User: What chemical problem does this site on UPF0102 protein Spica_0481, from Spirochaetales, pose for an 88-residue minibinder?
Target: MNNKKKGQNGEDRAAAYLTAQGYEIIDRNFRSNLGEIDIIAREQDTLVFIEVKAWSYFGMENLEYAVNQQKQQRIIKTAKFFLATHREYNCMTLRFDIIFIGSQGIHHLASAFMERVL
Starting binder: LLYRMSEEALAARLAQYEEVFPFFFAWLRERGLKVRLTVKDKKTGKPKRDPETGELIGELVFSIVTLEGREVPKKEVKPPKHPPKVRR

Model: The binder must cover greasy helix, strand and loop surfaces while accommodating the polar side chains and exposed backbone among them. All structures and binding effects here are computed predictions, not experimental findings.

User: True or false: the binder edits R13H, E59Y and F62Y together would favor binding.

Model: False; they are predicted to disfavor it. H13 keeps a hydrogen bond to the target's A112 backbone, and Y59 still meets target Q69. Y62 gains a hydrogen bond to target E64 but leaves M60. No single edit can be blamed, and the starting design remains the incumbent, the best so far.

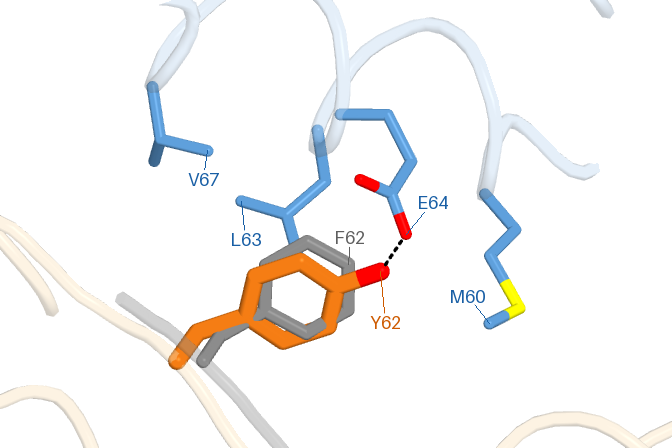
F62Y beside target M60, L63, E64 and V67, with the old side chain gray, the new one orange and target residues blue. These views use one predicted model apiece and draw its polar contacts as dashes; the description keeps to bonds found in a majority of the models.

User: How would you rate L1R, R4K and V20I?

Model: Harmful, most likely, in the model. R1 trades packing on target Q69 and Q72 for a backbone hydrogen bond to R116, K4 finds no steady partner, and I20 keeps target L109 but loses F100. The reduced packing may explain it.

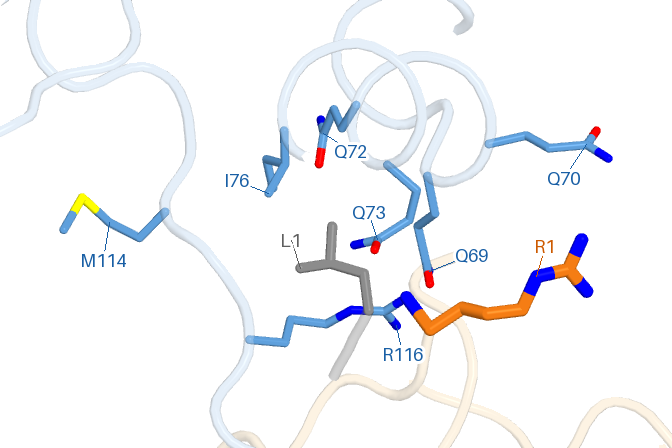
L1R near target Q69, Q72 and R116.

User: After F62W alone, does the binder attach better?

Model: No, it is expected to attach about as before. Tryptophan covers the same target residues, M60, L63, E64 and V67, and hydrogen-bonds to E64, while binder V35 loses target L63. The incumbent stays.

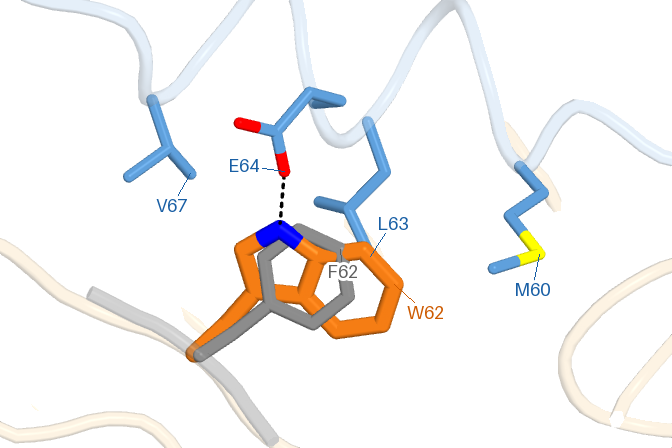
F62W against target M60, L63, E64 and V67.

User: Up, down or flat: binding after R4E?

Model: Flat, by prediction. R4 only grazes target L118 and E4 only grazes M114, so charge probably matters little at this fringe position. The edit is not kept.

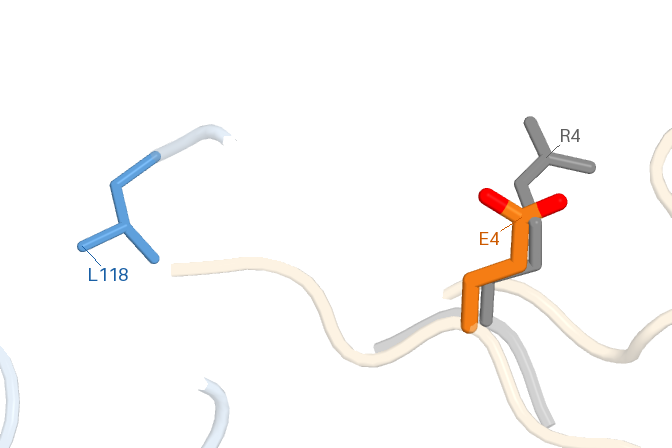
R4E near target L118.

User: Would a Y3V variant lose grip on the target?

Model: No, its modelled grip tightens, and it becomes the incumbent. Valine gives up tyrosine's hydrogen bond to target Q72 and just brushes Q69, but binder R13 gains a hydrogen bond to the target's S111 backbone. Perhaps the smaller, strand-friendly residue lets the binder settle better.

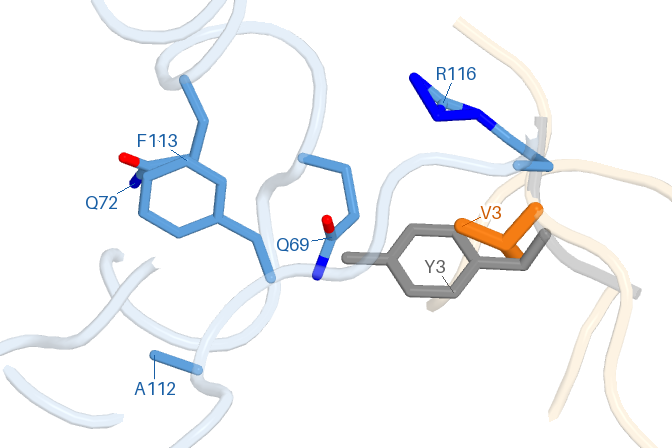
Y3V near target Q69 and Q72.

User: Is K74I harmful or helpful?

Model: Very harmful, the prediction suggests. The binder's loop lysine lies against target M60 and forms a salt bridge with E64. Isoleucine does neither, which probably leaves that acid short of a charged partner.

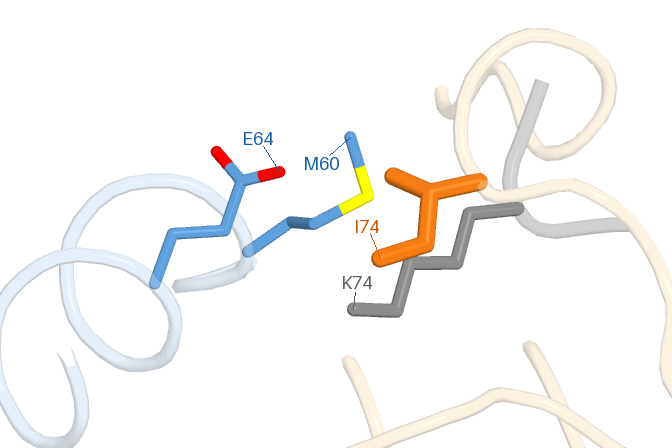
K74I beside target M60 and E64.

User: True or false: P22S, F24V and F62W together would favor binding.

Model: True, as computed, and all three enter the incumbent. Position 22 has no steady contact either way, V24 retains phenylalanine's contacts with target F58, G59 and M60, and W62 hydrogen-bonds to E64. Since F62W alone changes little, the edits in the binder's second helix probably contribute, separately or in concert with it.

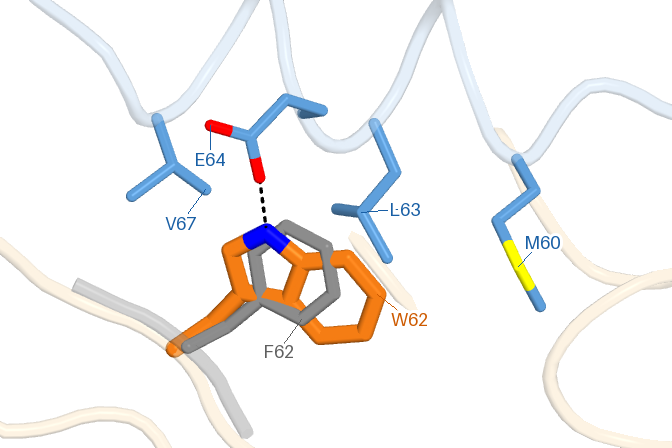
F62W among target M60, L63, E64 and V67.

User: What is your rating of V3Y, V20A and W62F?

Model: Most likely very harmful to predicted binding. Y3 regains its hydrogen bond to target Q72, but A20 shifts from target L109 to H107, and F62 cannot hydrogen-bond to E64. Undoing the favorable Y3V and shrinking a nonpolar contact could both cost something.

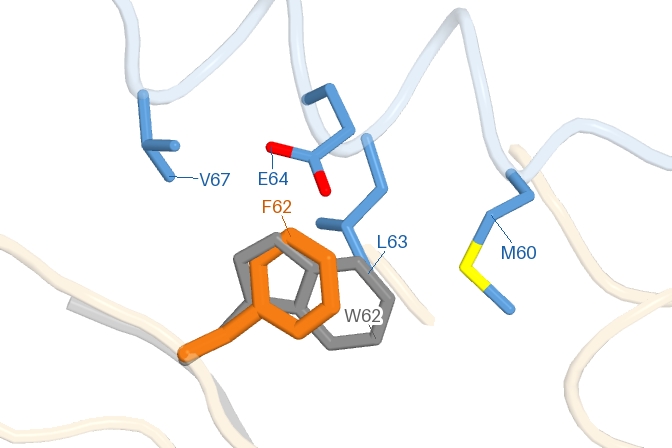
W62F against target M60, L63, E64 and V67.

User: With L1W, R4G and L60F, does the binder attach better?

Model: No, far less well in the model. W1 spreads across target Q69, Q73, I76, F113 and M114, yet G4 loses target L118 and F60 only skims V67, where leucine packs. Glycine may also destabilize the binder's first strand, though these effects cannot be separated.

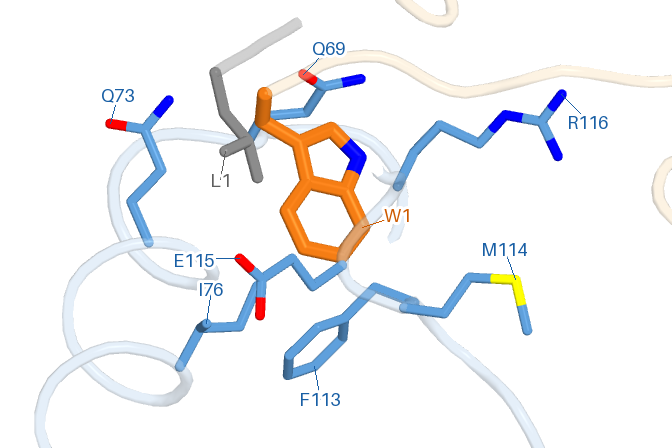
L1W near target Q69, Q73, I76, F113 and M114.

User: Does binding go up, down or stay flat after V24H?

Model: Down, by prediction. Histidine keeps target G59 and M60 but loses F58, as do binder W27, P79 and P80. Phenylalanine also fits at position 24, so polarity is a likelier problem than size.

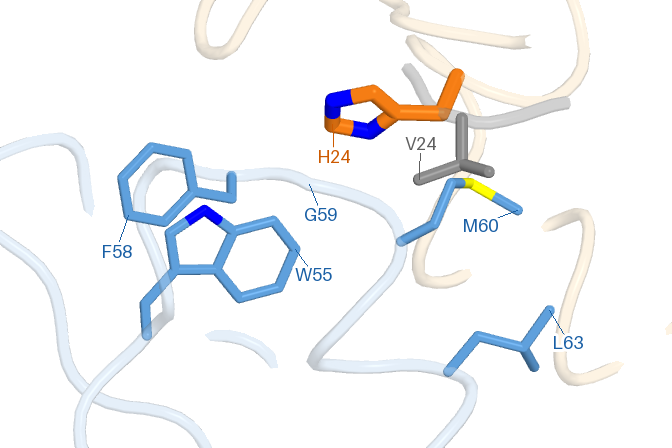
V24H near target F58, G59 and M60.

User: Would Q16G, F21Y and P79V loosen the grip?

Model: Yes, the computed grip loosens greatly. G16 loses glutamine's packing on target L109 and its hydrogen bond to the A110 backbone, and glycine tends to weaken helices. Y21 hydrogen-bonds to the target's N62 backbone but leaves W55 and F100, while V79 loses target F58. Any of these may contribute.

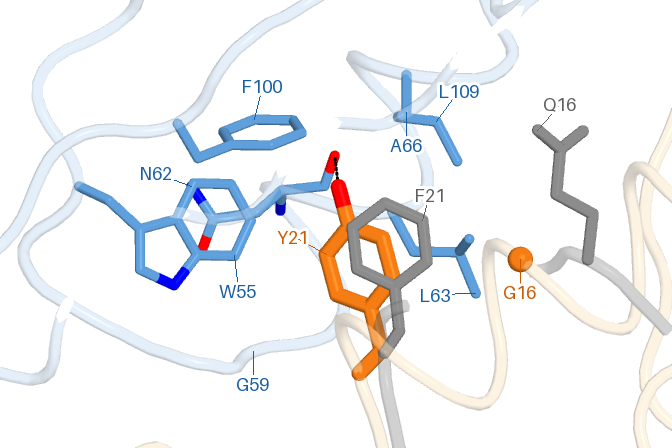
F21Y and Q16G near target W55, N62, F100 and L109.

User: Does R13E help or harm?

Model: Apparently it harms predicted binding a great deal. Arginine hydrogen-bonds to the target backbone at S111 and A112; glutamate keeps only A112. A long, positive hydrogen-bond donor plausibly suits backbone carbonyls better than an acid does. Binder F21, V24 and W27 also lose contacts, suggesting a wider shift.

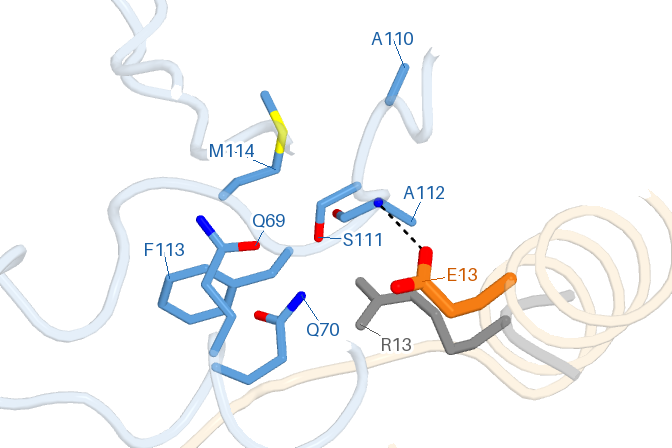
R13E near target S111 and A112.

User: True or false: L2I, F21Y and L60R would favor binding.

Model: False; they are predicted to disfavor it strongly. In the incumbent, L2 grazes target R116 and V117, F21 nestles among W55, N62, L63, A66 and F100, and L60 rests on V67. The candidate has no reliable modelled placement, so its contacts cannot be read. Added polarity at nonpolar contacts is one possible cause.

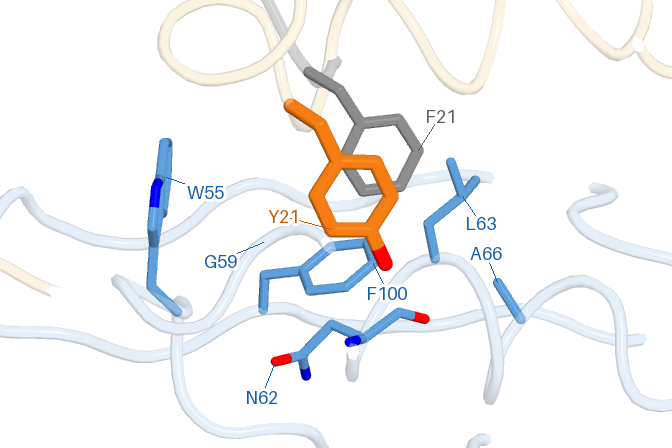
F21Y with target W55, N62, L63, A66 and F100.

User: How does P79F rate?

Model: Neutral, most likely, in the model. Phenylalanine touches target F58 and M60 just as proline does, so the larger ring seems to add little. The incumbent keeps proline.

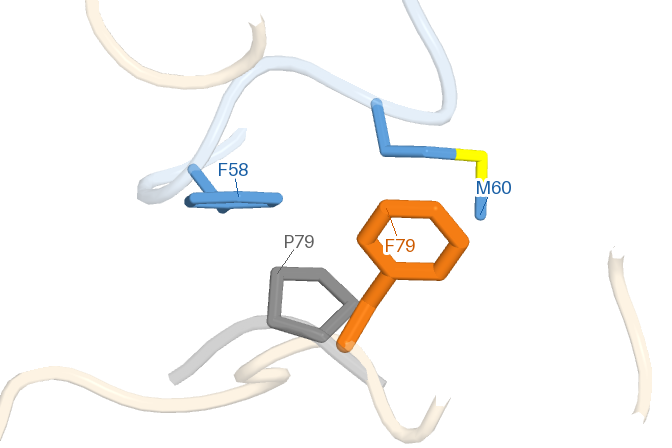
P79F beside target F58 and M60.

User: Is attachment better after L60N, P80D and K81R?

Model: No, it is expected to be about as before. N60 only skims target V67 and Q69, D80 loses F58, and R81 drops a faint contact with Y57. Those contacts appear dispensable, but the edits are not carried forward.

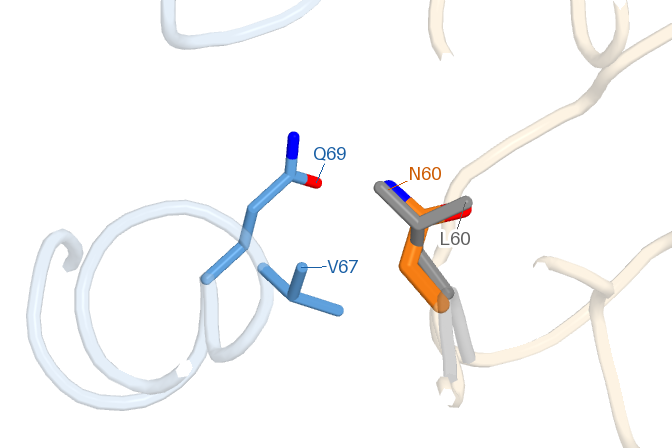
L60N near target V67 and Q69.

User: Up, down or flat with F23E, K46L and P80A?

Model: Up, by prediction, making this candidate the incumbent. E23 loses a faint contact with target F58, A80 only brushes that ring where proline packs on it, and position 46 has no steady contact either way. Binder V35 regains target L63, but V24 and W27 leave F58. The contacts do not explain the gain.

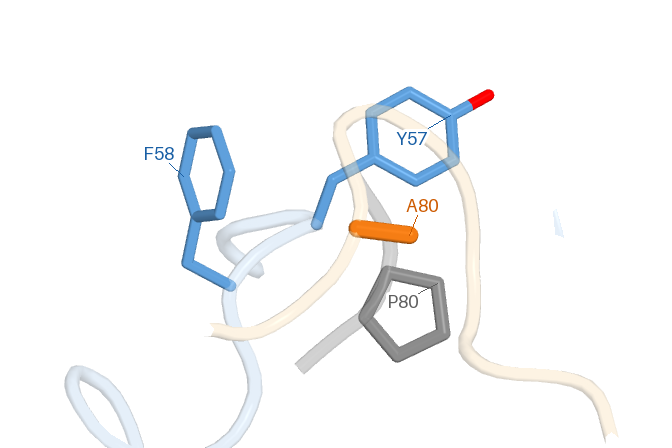
P80A near target Y57 and F58.

User: Which design comes out best overall?

Model: That last candidate, predicted to bind far better than the start, with a confidently modelled interface. It carries Y3V, P22S, F23E, F24V, K46L, F62W and P80A.
Final binder: LLVRMSEEALAARLAQYEEVFSEVFAWLRERGLKVRLTVKDKKTGLPKRDPETGELIGELVWSIVTLEGREVPKKEVKPAKHPPKVRR

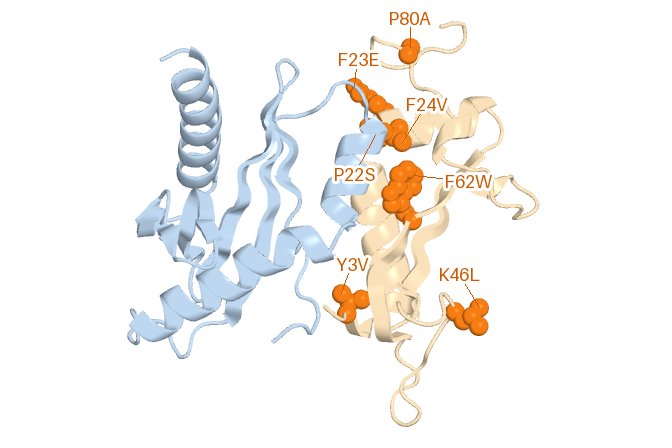
The final complex, with the target pale blue, the binder pale orange and side chains that differ from the start as orange spheres.

User: So what does this target want from a binder?

Model: The predictions favor nonpolar cover for target M60, L63, A66, V67, F100 and L109, supplied by aromatic rings at binder positions 17, 21 and 62 and compact valines at 20 and 24. Around that core, they favor R13 and Q16 hydrogen-bonding to the target backbone from A110 to A112, and K74 pairing with target E64. Valine is preferred to tyrosine at position 3, whereas the charge at 4 and extensive packing on target F58 seem to matter little.

They argue against an acid at 13, histidine at 24 and a hydrophobic replacement for K74. Tyrosine at 21 and glycine at 4 or 16 are also suspect, though each appears only alongside other edits.